Substitutions in a minibinder against a DUF5634 family protein

Target, a DUF5634 family protein from Bacillales: MEFQSREEVIRDLQKQMPSIMDEFDVEEIGVYEEEGEGNHYYMGYTVRKNGHVYMINTPYVKNDKKELTQAEETWTIQEEEGESKGYRSLNEVFQKINEKTLH

Starting binder, 80 residues: SEPERIFEDFRRESKGVKDRKEYQKIAKKAVEEKNKEVRKPENSAEALALMREMLENLLRPRGFRIVFLPSGLAAVFPAR

Predicted complex (target, then binder):
């Protein structure tokens, strides 16, 4: 995997936002980032869908230059009441989110 | 002011609360009240930012944090 600056990762995430909003009918979307323990870092999106707020993110690791590379290629969904991990794509993420809001 | 009232109400209602679910319900109420203020045109960006900081500072020691959308709307979730 290639290391990228934080700014490059943010730019890549921002480029995907219009497609995500269109494909998954997202009401509002922003970039999410959070420092973890050690050299871990989490990046992805904060989304509002059907009146609920979700964070969807994936783990990165930092090198000595503070550059980021993905530690795993799976997504985590965080919400007010907990989190679930192991989603292999945004399609799987939003499929799960739709299950939670349909009923 | 309304931001100060929301903050003080949260402090009062959450004082002494030990149950994690009960605390979370109180925090969600405060954030929902804050979200109503974000939508009001009379509130300055500075006032909303102060309210956000005050709520975040109270939530963080209890293992919660506030997540924000570009609009300024927010939700409470467990801290990582």
């Amino acid at each position: 995997m290639e290391f990228q600056s934080r700014e490059e990762v943010i730019r890549d995430l921002q480029k995907q936002m219009p497609s995500i909003m269109d494909e998954f009918d997202v009401e509002e979307i922003g970039v999410y980032e959070e420092e973890g323990e050690g050299n871990h870092y989490y990046m992805g999106y904060t989304v509002r869908k059907n009146g609920h707020v979700y964070m969807i993110n994936t783990p990165y690791v930092k090198n000595d230059k503070k550059e980021l590379t993905q530690a795993e290629e799976t997504w985590t969904i965080q919400e007010e009441e907990g989190e679930s991990k192991g989603y292999r794509s945004l399609n799987e993420v939003f499929q799960k989110i739709n299950e939670k809001t349909l009923h | 002011s309304e931001p100060e009232r929301i903050f003080e109400d949260f402090r009062r209602e959450s004082k002494g609360v030990k149950d994690r679910k009960e605390y979370q319900k109180i925090a969600k109420k405060a954030v929902e009240e804050k979200n109503k203020e974000v939508r009001k045109p009379e509130n300055s960006a500075e006032a909303l930012a102060l309210m956000r900081e005050m709520l975040e500072n109270l939530l963080r020691p209890r293992g919660f944090r506030i997540v924000f959308l570009p609009s300024g709307l927010a939700a409470v979730f467990p801290a990582r």

The site lies mostly on the target's strands, where nonpolar Val53 and Met55 sit among acidic Glu28, Glu34 and Glu80 and basic Arg48. The starting binder meets it with two strands, the loop between them, its second helix and its C-terminal tail. No experiments stand behind the structures or binding outcomes described here; all are predictions. Each variant is compared with the parent, the best design at that point, and all substitutions are in the binder.

1. The variant combining Val67 to Leu, Leu69 to Tyr, Val76 to Ala and Arg80 to Gln is predicted to bind far less favorably than the parent. It has no reliable modelled position. In the parent, first-strand Val67 and Leu69 both touch target Thr46, and the tail's Arg80 pairs with target Glu34 and Glu83. Crowding along the strand and loss of the positive charge may both contribute.

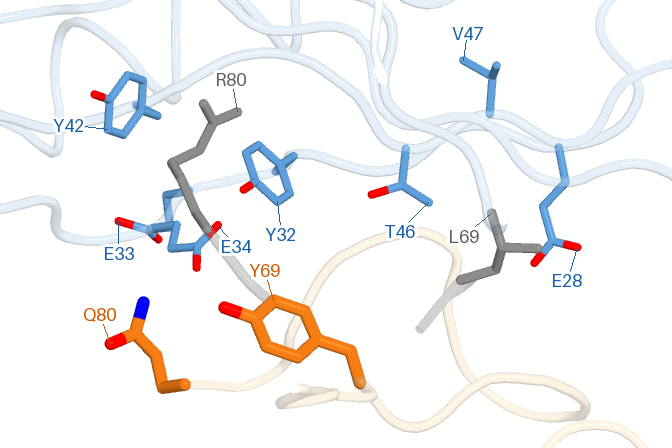
Arg80 to Gln and Leu69 to Tyr, overlaid on the parent's pose near target Glu28, Glu34 and Thr46, with old side chains gray, new ones orange and target residues blue. In every panel, a dashed line is a polar contact in that particular model; the description keeps to bonds found in a majority of the models.

2. Predicted binding of the Ile26 to Val variant is essentially unchanged. Neither side chain at this second-helix position makes lasting contact with the target, and the parent is kept.

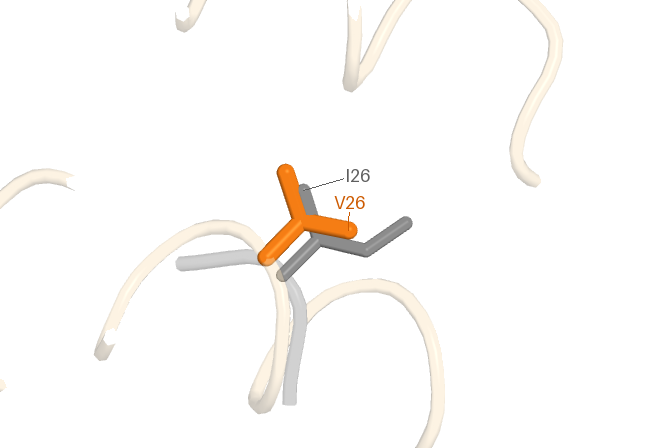
Ile26 to Val, with no target residue near enough to draw.

3. The variant with Pro70 to Ala, Val76 to Glu, Phe77 to Tyr and Arg80 to Lys is predicted to be a much weaker binder. The parent's loop residue Pro70 rests on target Glu28, Ile29 and Gly30, and second-strand Phe77 on target Met55, Gln78 and Glu79. Lysine retains the charge of Arg80 but may not reproduce its hydrogen bonds to target Asn57 and Gln78. The new arrangement is uncertain, and no single substitution can be blamed.

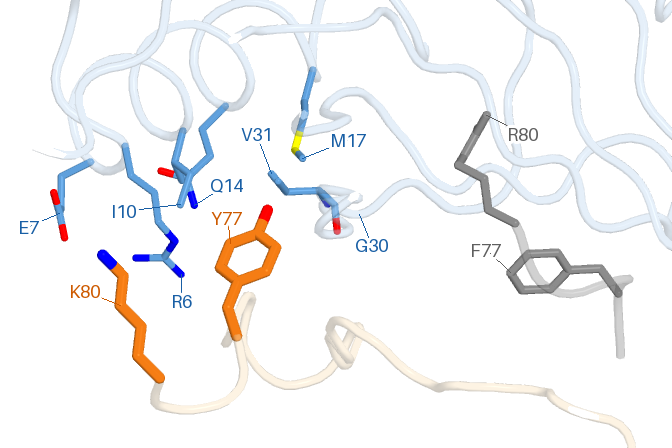
Phe77 to Tyr and Arg80 to Lys, overlaid on the parent's pose, with target Arg6, Glu7, Ile10 and Gln14 among the residues drawn.

4. Lys25 to Glu, in the second helix, has a roughly neutral influence on computed binding. Neither residue engages the target steadily, which probably explains why the charge reversal is tolerated. Binder Arg65 gains a hydrogen bond to target Tyr32 without evident benefit, and the parent stays.

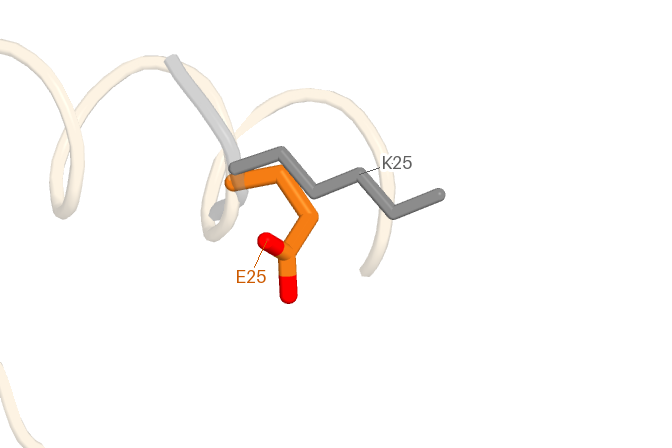
Lys25 to Glu, with no target residue in range.

5. The variant with Gln24 to Lys and Phe77 to Tyr is computed to bind less favorably. The parent's Gln24, in the second helix, hydrogen-bonds to the backbone of target Glu80. Lysine may fit that bond poorly, while tyrosine adds a polar hydroxyl to a ring lying against target Met55. Both explanations are tentative because the variant cannot be placed with confidence.

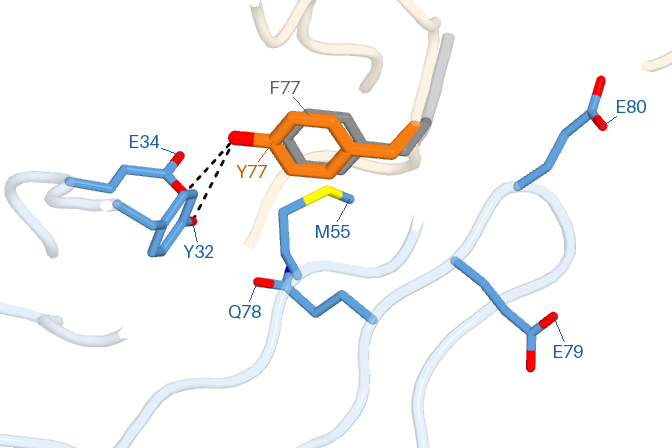
Phe77 to Tyr near target Met55, Gln78 and Glu79.

6. With Gln24 to Arg, Lys28 to Val, Pro70 to Ala and Phe77 to Met, predicted binding is severely impaired. All four positions contact the target in the parent, and valine cannot keep the salt bridge from binder Lys28 to target Glu80. No dependable complex emerges, and the individual effects remain unresolved.

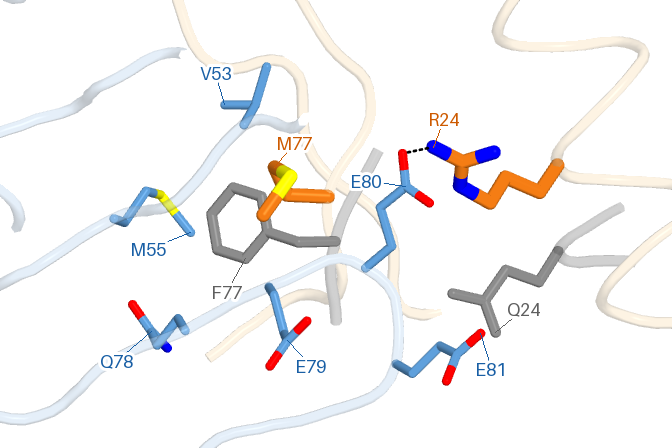
Phe77 to Met and Gln24 to Arg near target Met55, Glu79 and Glu80.

7. The Ser44 to Ala variant is computed to bind about as well as the parent. This loop position has no persistent target contact with or without its hydroxyl, and the substitution is not retained.

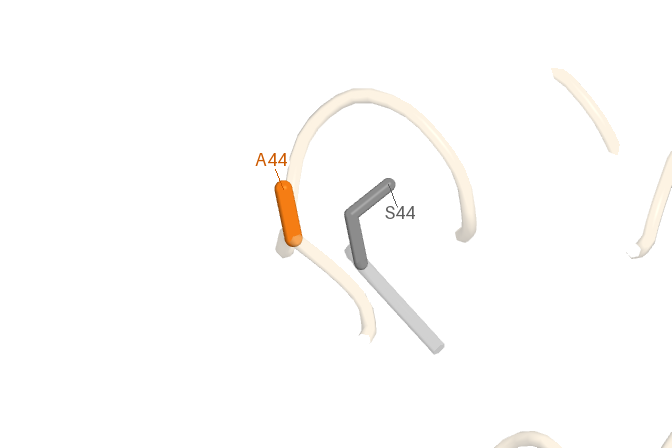
Ser44 to Ala, with no target residue close enough to show.

8. Together, Leu69 to Ala and Ser71 to Asp strongly disfavor modelled binding. The parent's Leu69 lies against target Glu28, Thr46, Val47 and Arg48, while loop residue Ser71 hydrogen-bonds to that glutamate through both backbone and side chain. The variant's contacts are uncertain, but alanine probably leaves a gap, and aspartate would replace a hydrogen-bond donor with a repelling charge.

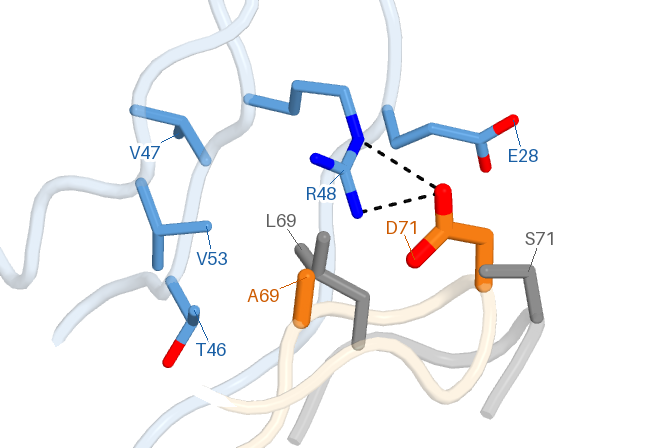
Leu69 to Ala and Ser71 to Asp near target Glu28, Thr46 and Arg48.

9. The variant with Ile6 to Thr, Arg11 to Ile, Lys34 to Leu and Arg65 to Lys is predicted to bind more favorably and becomes the parent. On the first strand, Lys65 keeps arginine's salt bridge to target Glu34, hydrogen-bonds to target Tyr32 and touches target Met55. Binder Val67 meanwhile loses contact with target Thr46. The other three substitutions lie in helices and make no steady target contact, so Lys65 is a plausible contributor, although it is not tested alone.

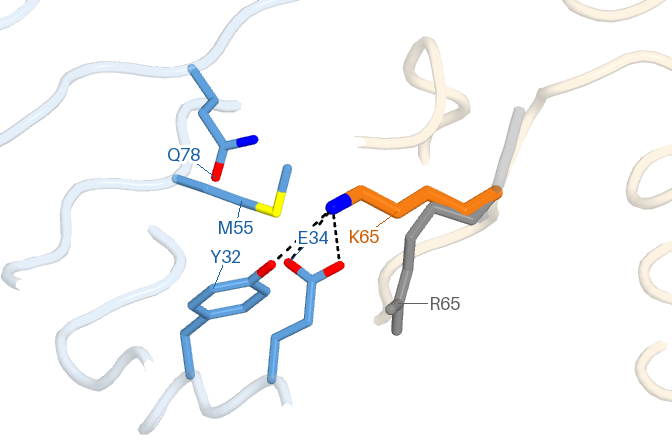
Arg65 to Lys near target Tyr32, Glu34, Met55 and Gln78.

10. Predicted binding of the Pro70 to Asp variant is impaired. Proline fits against target Glu28, Ile29 and Gly30 and restricts the loop's backbone. Aspartate likely loosens the loop and brings negative charge toward that glutamate, though the modelled complex is too uncertain to confirm this.

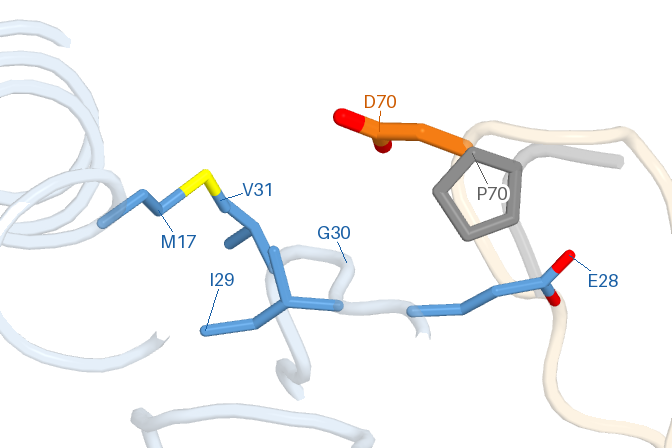
Pro70 to Asp near target Glu28, Ile29 and Gly30.

11. The variant with Lys28 to Glu, Val67 to Phe, Leu69 to Arg and Ser71 to Thr is predicted to be a far weaker binder. It finds no convincing position on the target. Reversing the charge of binder Lys28 would turn attraction to target Glu80 into repulsion. The larger residues at binder positions 67, 69 and 71 may also disturb the fit around target Met55, Arg48 and Glu28.

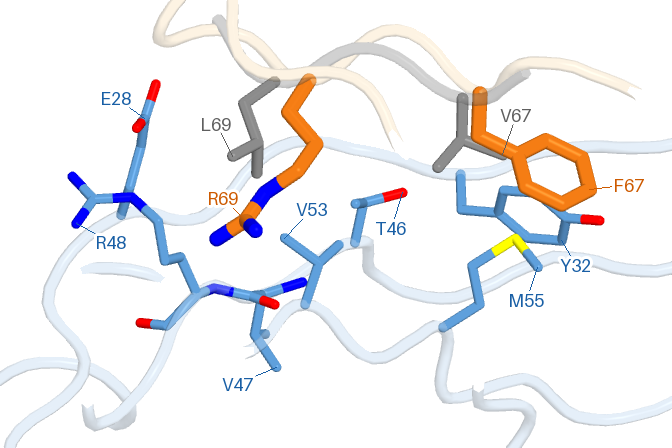
Leu69 to Arg and Val67 to Phe, overlaid on the parent's pose near target Thr46, Arg48 and Met55.

12. Gln24 to Asn with Val67 to Met disfavors computed binding. The shorter asparagine may not reach the backbone of target Glu80, and methionine may be too long for valine's place beside target Met55. Neither effect is isolated, and the new contacts cannot be assigned reliably.

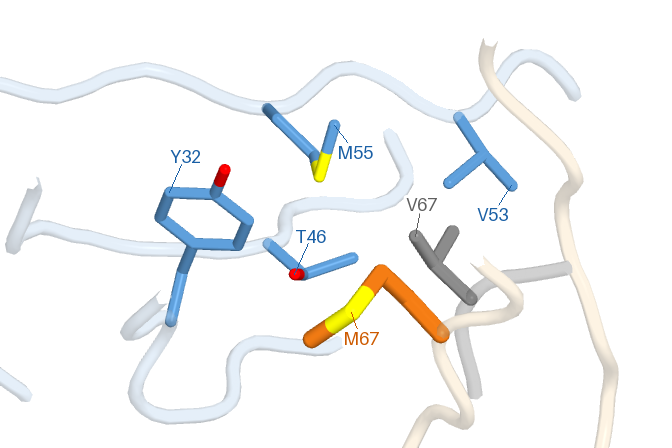
Val67 to Met near target Tyr32, Thr46, Val53 and Met55.

13. The variant with Leu73 to Glu and Phe77 to Met is computed to bind more favorably, and both substitutions are carried forward. Second-strand Leu73 has no steady contact in the parent, whereas Glu73 forms a salt bridge with target Arg48, despite lying near the like charge of target Glu28. Met77 keeps phenylalanine's contacts and also reaches target Tyr54. The new charge pair, the more flexible side chain or both could account for the gain.

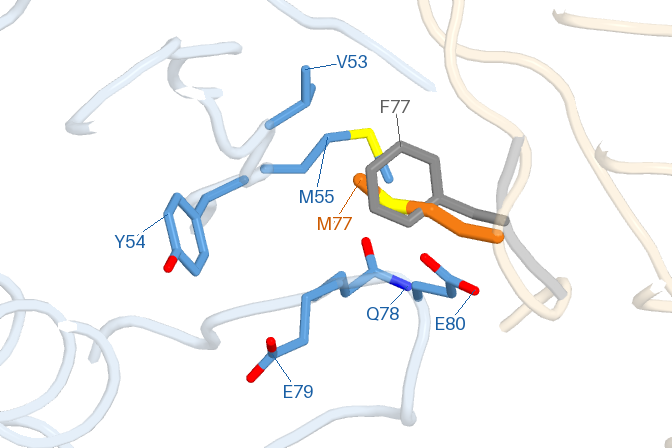
Phe77 to Met near target Val53, Tyr54, Met55 and Gln78.

14. With Gln24 to Leu, Lys65 to Arg, Met77 to Phe and Ala79 to Leu, predicted binding is impaired. Leu24 loses the hydrogen bond to the target backbone and only grazes target Glu80 and Glu81. Arg65 still pairs with target Glu34 but gives up lysine's contacts with target Tyr32, Met55 and Gln78. These losses offer a likely explanation, since Phe77 touches the same residues as methionine and binder position 79 remains without a stable contact.

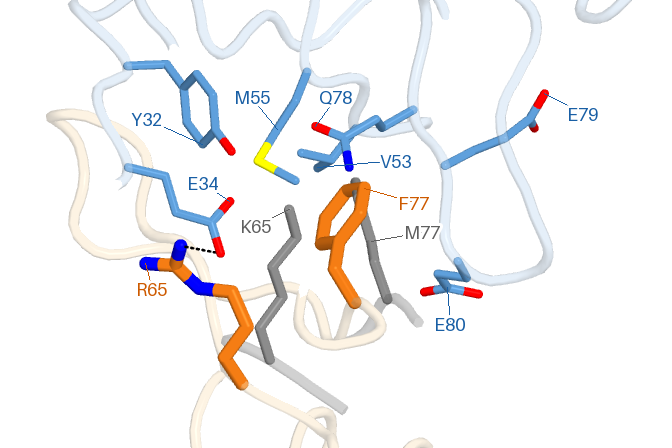
Met77 to Phe and Lys65 to Arg near target Tyr32, Glu34, Met55 and Gln78.

15. The Val67 to Ala variant is a stronger predicted binder and becomes the parent. Alanine still touches target Met55. Elsewhere, binder Pro78 gains contact with target Gly82, while Met77 loses target Val53 and Tyr54. The contacts alone do not explain the gain, but a smaller side chain may let the strands settle more comfortably. That would fit the poorer results with leucine, phenylalanine and methionine here, although each came with other substitutions.

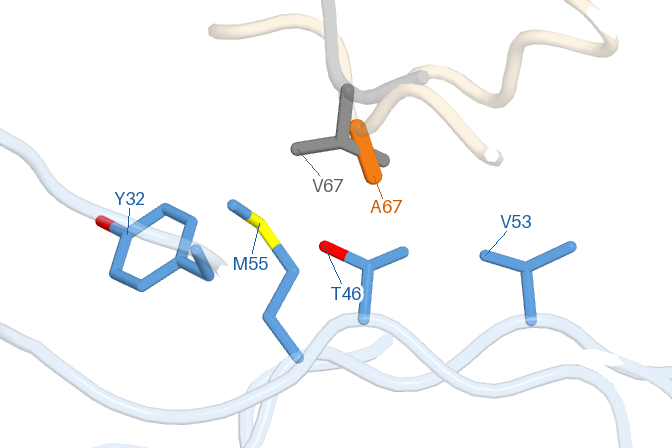
Val67 to Ala near target Tyr32, Thr46, Val53 and Met55.

16. Met77 to Phe disfavors modelled binding. The ring adds contact with target Val53, and binder Arg80 gains a salt bridge to target Glu83. However, Lys65 loses its hydrogen bond to target Gln78, and Pro78 leaves target Gly82. This single substitution shows a predicted preference for methionine in this parent, perhaps because the rigid ring shifts neighboring contacts.

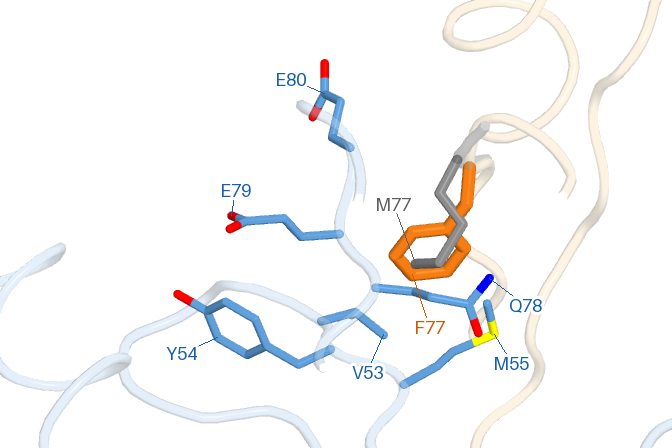
Met77 to Phe near target Val53, Met55, Gln78 and Glu79.

17. The variant with Leu69 to His and Met77 to Ser is predicted to bind far less favorably. Both substitutions replace nonpolar side chains with polar ones, and no trustworthy complex results. Packing probably suffers around target Thr46 and Val47, around target Met55, or in both places.

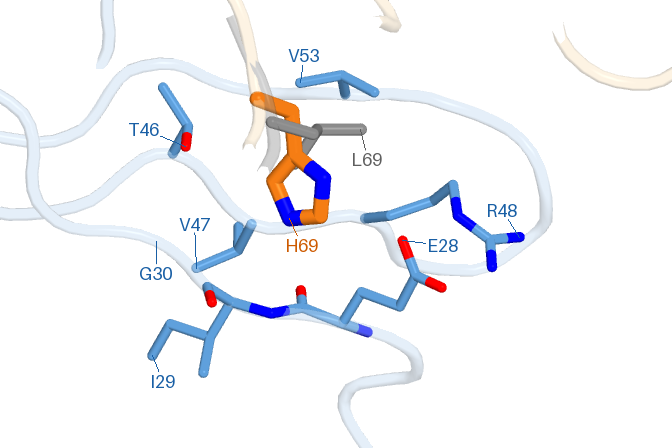
Leu69 to His near target Glu28, Thr46, Val47 and Arg48.

The best design is variant 15, which carries Thr6, Ile11, Leu34, Lys65, Ala67, Glu73 and Met77. It is predicted to bind far better than the starting binder, with moderate confidence in the modelled interface.

Final binder: SEPERTFEDFIRESKGVKDRKEYQKIAKKAVEELNKEVRKPENSAEALALMREMLENLLRPRGFKIAFLPSGEAAVMPAR

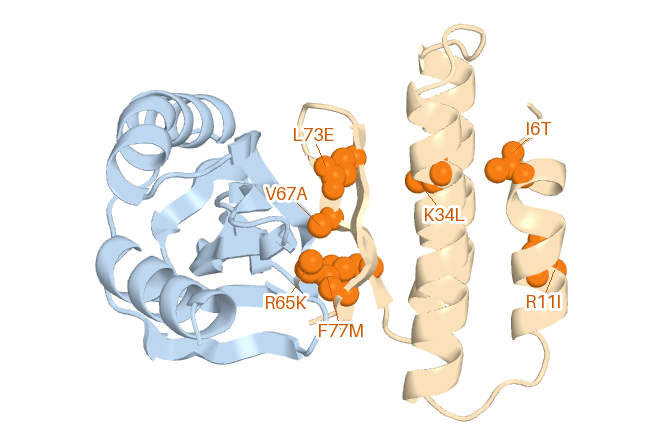
The final complex, with the target pale blue, the binder pale orange and side chains that differ from the start as orange spheres.

The predictions favor a binder with nonpolar strand residues of well-matched size: small Ala67 and flexible Met77 against target Met55, and Leu69 against target Thr46 and Val47. In the loop, they favor Pro70 and the hydrogen-bond donor Ser71 beside target Glu28. Single substitutions support the choices at binder positions 67, 70 and 77, while the other preferences are inferred from combined changes and contacts.

Around this center, the favored side chains complement the target's polar groups. Binder Lys65 and Arg80 pair with target Glu34 and hydrogen-bond to target Tyr32 and Gln78. Binder Gln24 and Lys28 hold the backbone and side chain of target Glu80, and binder Glu73 pairs with target Arg48. In the binder, the predictions argue against bulk at 67, polar replacements at 69, aromatic or small polar residues at 77, and acids at 28, 70 or 71.